# Binder mutations at the strand-and-loop surface of a tRNA deaminase

A tyrosine on a β-strand, flanked by loops bearing both charged and hydrophobic side chains, marks the binding site examined on the tRNA-specific adenosine deaminase of a Magnetococcales bacterium. The binder was a helical miniprotein of 87 residues. All structures and outcomes described here were computed, and none was measured.

Target sequence: MLKVETAMATAIEEAKKAFAAGEVPIGAALFHKKSGRLIAVGHNKTKALNDPTWHAEMEVIKKACQSLETTYLNDYVLFTTVEPCAMCATACAHAKVGEIYFGAYDVKSGGTINGARIFNQQTCHHKPEVYGGIMEGICQGLIRDFFKEKRGVGAVPS

Starting binder sequence: ESPRERFARRVRALQRAHNRAMRERGSDPGSRLADEFYEAGFELFREFNRVLERPEELSEEDYRRLFELLREAAEELKRRFGVDVDE

The predicted pose of the binder on its target:
Amino acid sequence: MLKVETAMATAIEEAKKAFAAGEVPIGAALFHKKSGRLIAVGHNKTKALNDPTWHAEMEVIKKACQSLETTYLNDYVLFTTVEPCAMCATACAHAKVGEIYFGAYDVKSGGTINGARIFNQQTCHHKPEVYGGIMEGICQGLIRDFFKEKRGVGAVPS
Amino acid sequence: ESPRERFARRVRALQRAHNRAMRERGSDPGSRLADEFYEAGFELFREFNRVLERPEELSEEDYRRLFELLREAAEELKRRFGVDVDE
């Protein structure tokens, strides 16, 4: 059976990799719901790959669909450390992701509970179940620490 | 199933019921009352998840009492508003 906090911890480890790489620390992981098997992990790589769409969720969806040889992820659960933006929420709907768990809320740029609320729109036909606030303190702490390091504690951007 | 696990399961059941209510209303942008309703719901679940993140701060009896409180709230929501709370 899938343990929610253990699964989020997997996404958090990916976020820490992004942090270490100088990327905004957002990580994601996809699991098969019934077996709890880990299918794919990913993290933010927008700077490293010069691709503004290379979000953690996008990487996970692409990897999972390729490895499973499917376009649909109905039996899978996405864990991500920050609320999906509108782009990633729409991608989850296209892929028919079964459930989404996220850590930190994104009031300004979120796309599920906040912002555009993609799954509430009439044009969105597949609507994942969404659970926010999972290990939020740790997830938000990574975001906060990343931007604090950028501003001044021993690291001055040139 | 521990008392903490039972509480967590109930929190998620309430989150599902809230999400379904939001979807059944469809898109209602610009409605201040609808926005306040959704904000209150996810703020509530946010607080419950903060409790779950720090398991050492509450006893098993505390979790049992919280579960009973949520069960009573879920029954009241069903009775008064027809909100279906699955487990």

Each variant was built from, and compared with, the parent sequence, meaning the best design at that point. Mutations always refer to the binder.

## The loops around target Tyr105

Arg46Pro, in helix 2, was predicted to bind far worse. The arginine had rested against target Tyr105 and formed a salt bridge with target Glu136, whereas the variant could not be docked with confidence. Proline lacks both the charge and a backbone NH, so it probably disrupted the helix as well as these contacts.

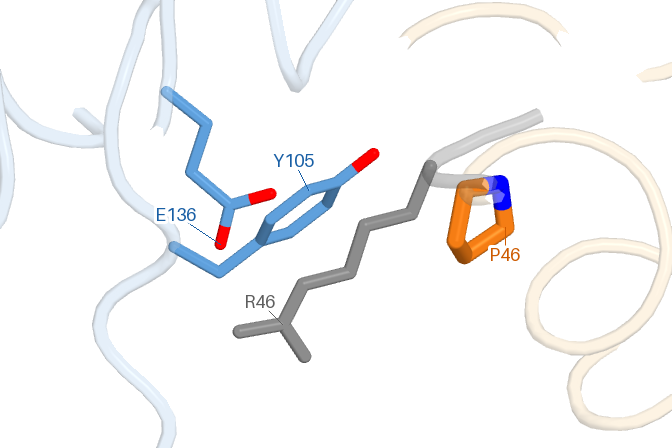
Arg46Pro overlaid on the parent's pose, with the old side chain in gray, the new one in orange, and target Tyr105 and Glu136 in blue. The close-ups each come from a single predicted structure, whose polar contacts are dashed; the text counts only contacts that most of the models share.

Phe42Ile, a turn earlier in the same helix, ranked higher and became the parent sequence. Both side chains packed against target Tyr105 and Ile113, and the variant improved despite losing the salt bridge from binder Arg23 to target Glu129. The smaller, branched side chain may have fitted this hydrophobic patch more comfortably, although the contacts alone did not show why.

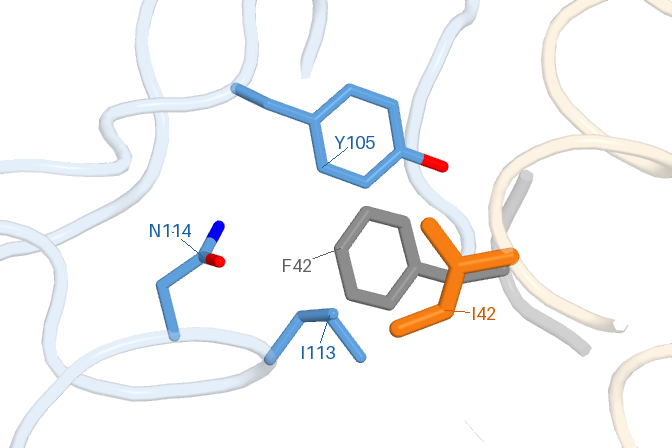
Phe42Ile beside target Tyr105, Ile113 and Asn114.

## The strand and its neighboring loops

Arg12Asn, in helix 1, left predicted binding about the same and was not adopted. Asparagine retained the packing on target Tyr131 but gave up a contact with target Val4 and a salt bridge to target Glu5, suggesting that those interactions contributed little.

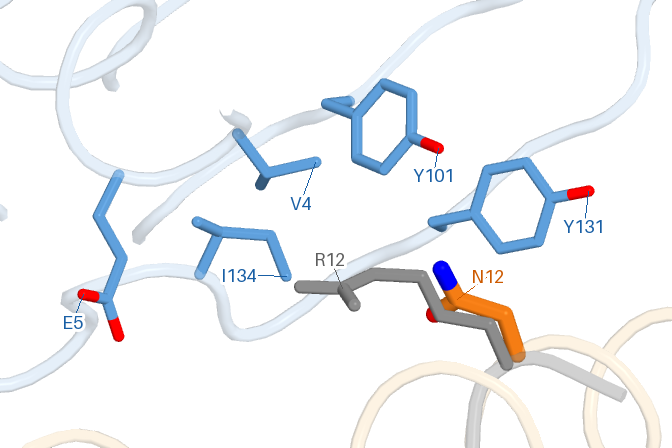
Arg12Asn near target Val4, Glu5, Tyr101, Tyr131 and Ile134.

Tyr38Arg with Glu53Gln, both in helix 2, was expected to reduce affinity. Tyr38 had packed against target Arg117 and hydrogen-bonded to the backbone of target Ile113; its replacement instead brought a positive charge close to that arginine. Gln53 still touched target Met135 but lost the glutamate's hydrogen bonds to the backbone of target Gly137 and Ile138. Either mutation could have been responsible.

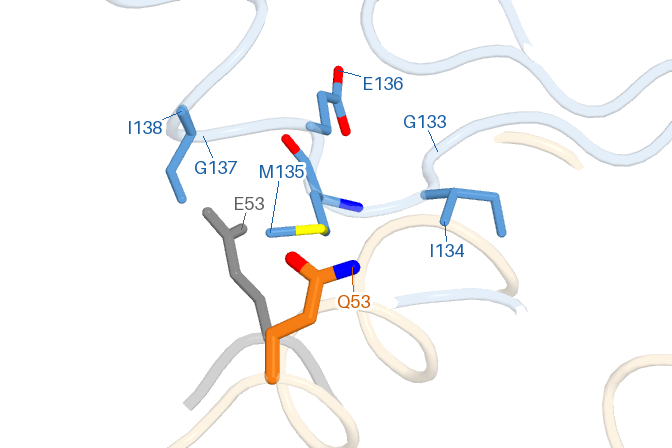
Glu53Gln alongside target residues Gly133 through Ile138.

Arg16Asn combined with Arg50Leu ranked lower. In helix 1, Arg16 had lain against target Glu129 and Tyr131 and hydrogen-bonded to the tyrosine. Asparagine formed hydrogen bonds to both but no longer packed on them, which may indicate that a long side chain mattered here. In helix 2, Arg50 had only grazed target Glu136, and leucine made no lasting contact.

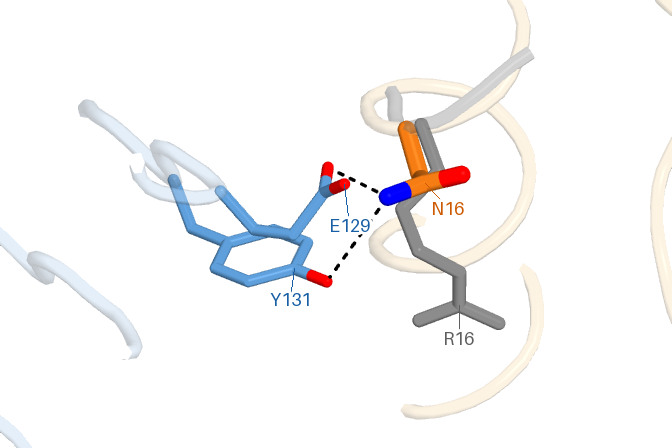
Arg16Asn next to target Glu129 and Tyr131.

The helix 2 pair Asn49Gln and Glu53Met was computed to be unfavorable. The longer Gln49 packed against target Gly133 and Ile134 but lost the hydrogen bond to the backbone of target Gly132. Met53 stayed against target Met135, yet could not replace the glutamate's backbone hydrogen bonds. Added packing apparently did not compensate for the polar contacts lost along this loop.

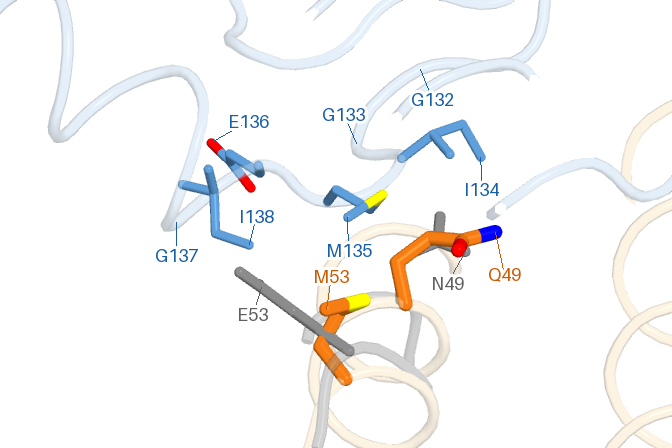
Asn49Gln and Glu53Met along target residues Gly132 through Ile138.

Arg46His together with Glu53Lys was predicted to bind far worse. No reliable binding pose emerged, so the explanation rested on the parent's contacts. Histidine, shorter and mostly neutral, was a poor substitute in the salt bridge to target Glu136, and lysine could not accept hydrogen bonds from the target backbone as glutamate could.

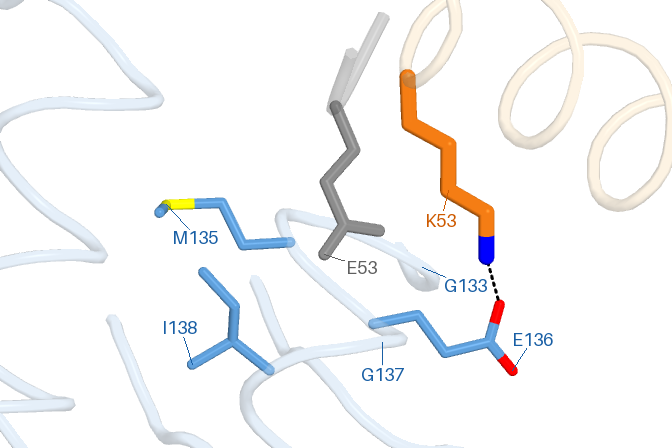
Glu53Lys near target Gly133, Met135, Glu136, Gly137 and Ile138.

The variant carrying Arg50Met and Glu53Thr ranked lower. Met50 gave up the arginine's marginal contact with target Glu136, while Thr53 touched target Met135 without hydrogen-bonding to the nearby backbone. This again pointed to a role for the carboxylate at position 53, although that position was never mutated alone.

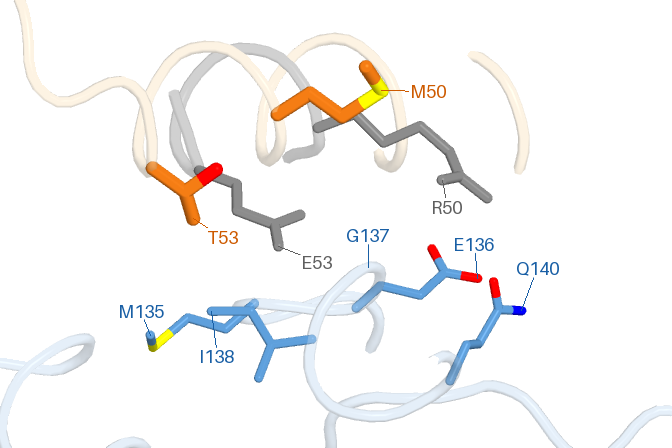
Arg50Met and Glu53Thr near target Met135, Glu136, Gly137, Ile138 and Gln140.

## The periphery and the target Arg117 edge

Arg6Glu in helix 1, paired with Val51Ala in helix 2, was expected to enhance affinity, and both were carried forward. Neither position contacted the target consistently, before or after. Elsewhere, binder Arg46 gained packing on target Glu136, and binder Glu53 exchanged a backbone hydrogen bond at target Ile138 for one at Met135. Binder Arg12 lost its salt bridge, and binder Gln15 its hydrogen bond to target Gly132. These mixed shifts did not clearly explain the gain.

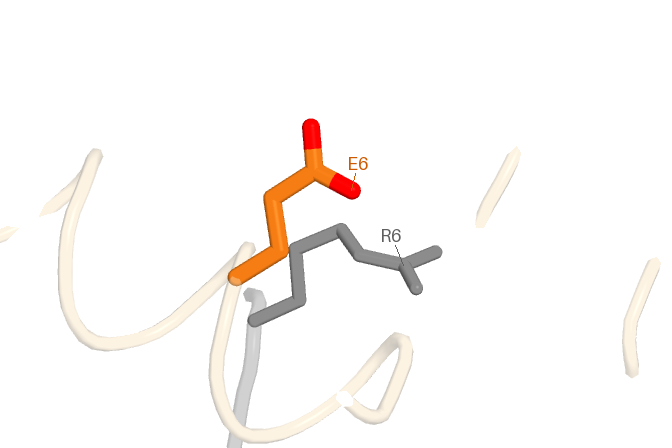
Arg6Glu, with no target residue close enough to be drawn.

Asn19Ser with Tyr38Phe was predicted to bind worse. In helix 1, Asn19 had hydrogen-bonded to the backbone of target Val130, which the shorter serine scarcely reached. Without the hydroxyl, Phe38 lost hydrogen bonds to the backbone of target Ile113 and Asn114, and only brushed target Arg117. Both mutations removed polar anchors, so their effects could not be separated.

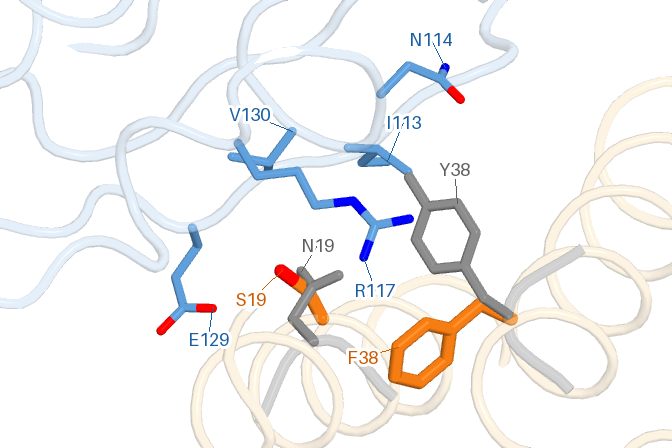
Asn19Ser and Tyr38Phe with target Ile113, Asn114, Arg117, Glu129 and Val130.

His18Gln in helix 1 and Ser27Gly in the following loop were together computed to be favorable and entered the parent sequence. Neither position had a persistent target contact in either design. However, binder Asp35 gained a salt bridge to target Arg117, and binder Tyr38 gained a hydrogen bond to target Asn120 while losing that to Ile113. Glycine may have let the loop settle differently, but it was not tested alone.

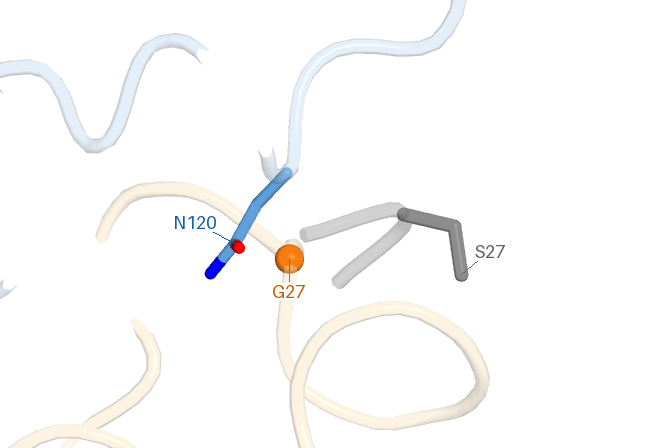
Ser27Gly near target Asn120, with the old binder overlaid on the new pose.

Glu43Arg in helix 2, with Leu70Gln in helix 3, ranked higher, and the pair was retained. Neither the old nor the new side chains engaged the target, and the interface contacts were unchanged, leaving the improvement unexplained.

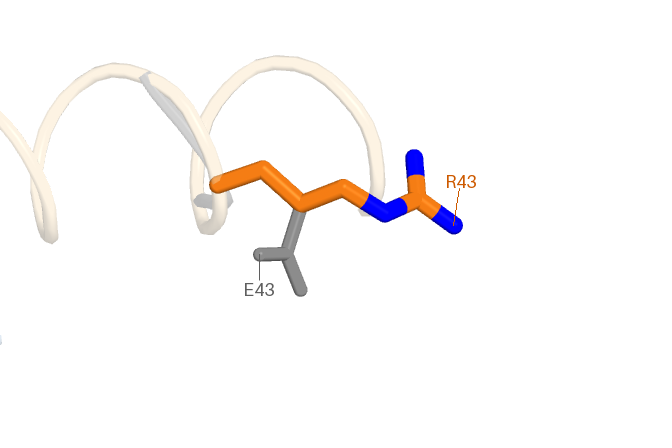
Glu43Arg, with no target residue within drawing range.

## The surfaces at target Tyr131 and Ile113

Arg16Lys with Ile42Glu was expected to reduce affinity sharply. Lysine stayed against target Glu129 but lost both the packing and the hydrogen bond at target Tyr131. Glu42 still touched target Tyr105 but no longer Ile113, and placing a carboxylate on this hydrophobic patch probably carried a desolvation cost.

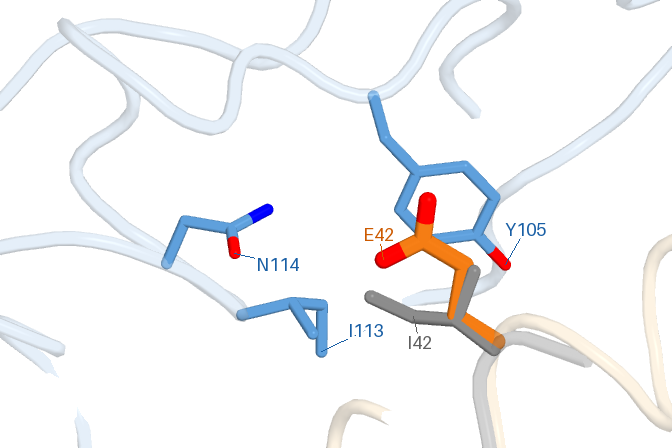
Ile42Glu beside target Tyr105, Ile113 and Asn114.

Arg12Tyr, accompanied by the loop mutation Asp84Glu, ranked level with the parent sequence, which was kept. The ring extended packing from target Tyr131 to Val4 and Tyr101, while position 84 remained out of contact. Binder Asn49 lost a backbone hydrogen bond to target Gly133, and binder Glu53 its packing on target Met135, possibly offsetting any benefit.

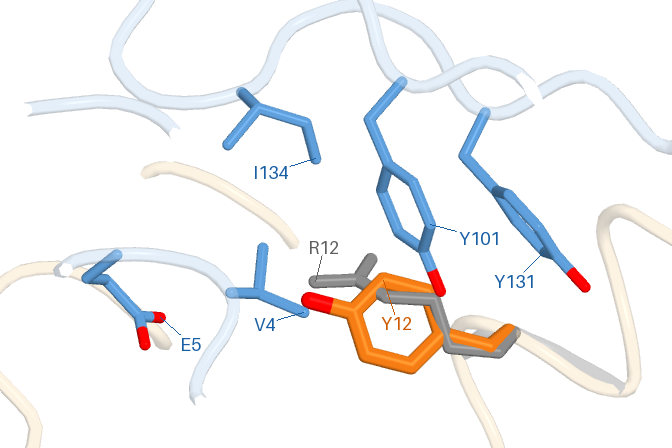
Arg12Tyr among target Val4, Glu5, Tyr101, Tyr131 and Ile134.

Arg12Phe with Ile42Lys was predicted to bind far worse. Phe12 packed broadly on target Val4, Tyr101, Tyr131 and Ile134, whereas Lys42, like glutamate before it, kept target Tyr105 and lost Ile113. Since position 12 had tolerated both asparagine and tyrosine, the charge at position 42 was the likelier cause, though this was not isolated.

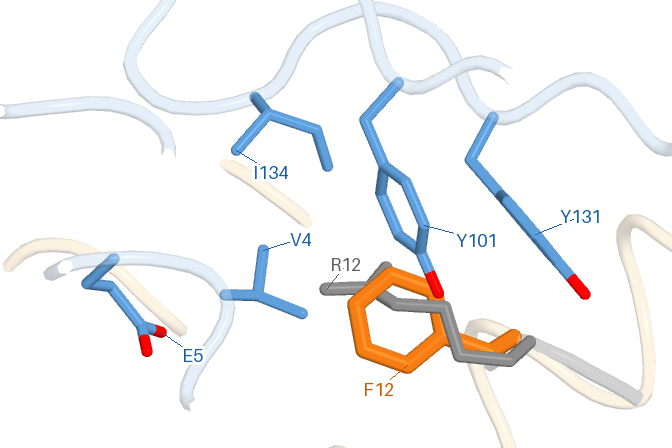
Arg12Phe among target Val4, Glu5, Tyr101, Tyr131 and Ile134.

## What the predictions favored

The best design combined Arg6Glu, His18Gln, Ser27Gly, Phe42Ile, Glu43Arg, Val51Ala and Leu70Gln. It ranked far higher than the starting binder and had a confidently modelled interface. Of the mutated residues, only Ile42 contacted the target.

Final binder sequence: ESPREEFARRVRALQRAQNRAMRERGGDPGSRLADEFYEAGIRLFREFNRALERPEELSEEDYRRLFELQREAAEELKRRFGVDVDE

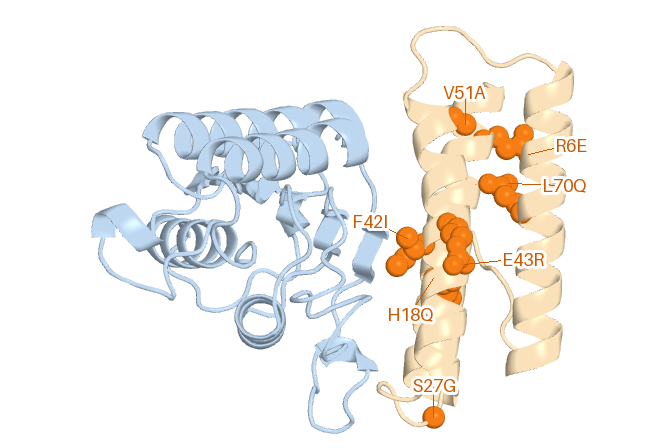
The final complex, with the target in pale blue, the binder in pale orange, and side chains that differ from the start as orange spheres.

Along the target strand, the predictions favored a long Arg16 lying across target Glu129 and Tyr131, with Asn19 hydrogen-bonding to the backbone of target Val130. Position 12 was permissive, and extra aromatic packing there brought no predicted gain.

On helix 2, they favored hydrophobic Ile42 against target Tyr105 and Ile113, and Arg46 paired with target Glu136. Tyr38 offered a ring to target Arg117 and a hydrogen bond to target Asn120, with acidic Asp35 nearby. Asn49 and Glu53 supplied polar groups to the backbone of the loop around target Gly133 and Met135.

Proline within helix 2 was predicted to be especially costly. With the caveat that they came from paired mutations, the other features to avoid were a charge of either sign at position 42, a positive residue at position 38, and side chains that gave up hydrogen bonds to the target backbone.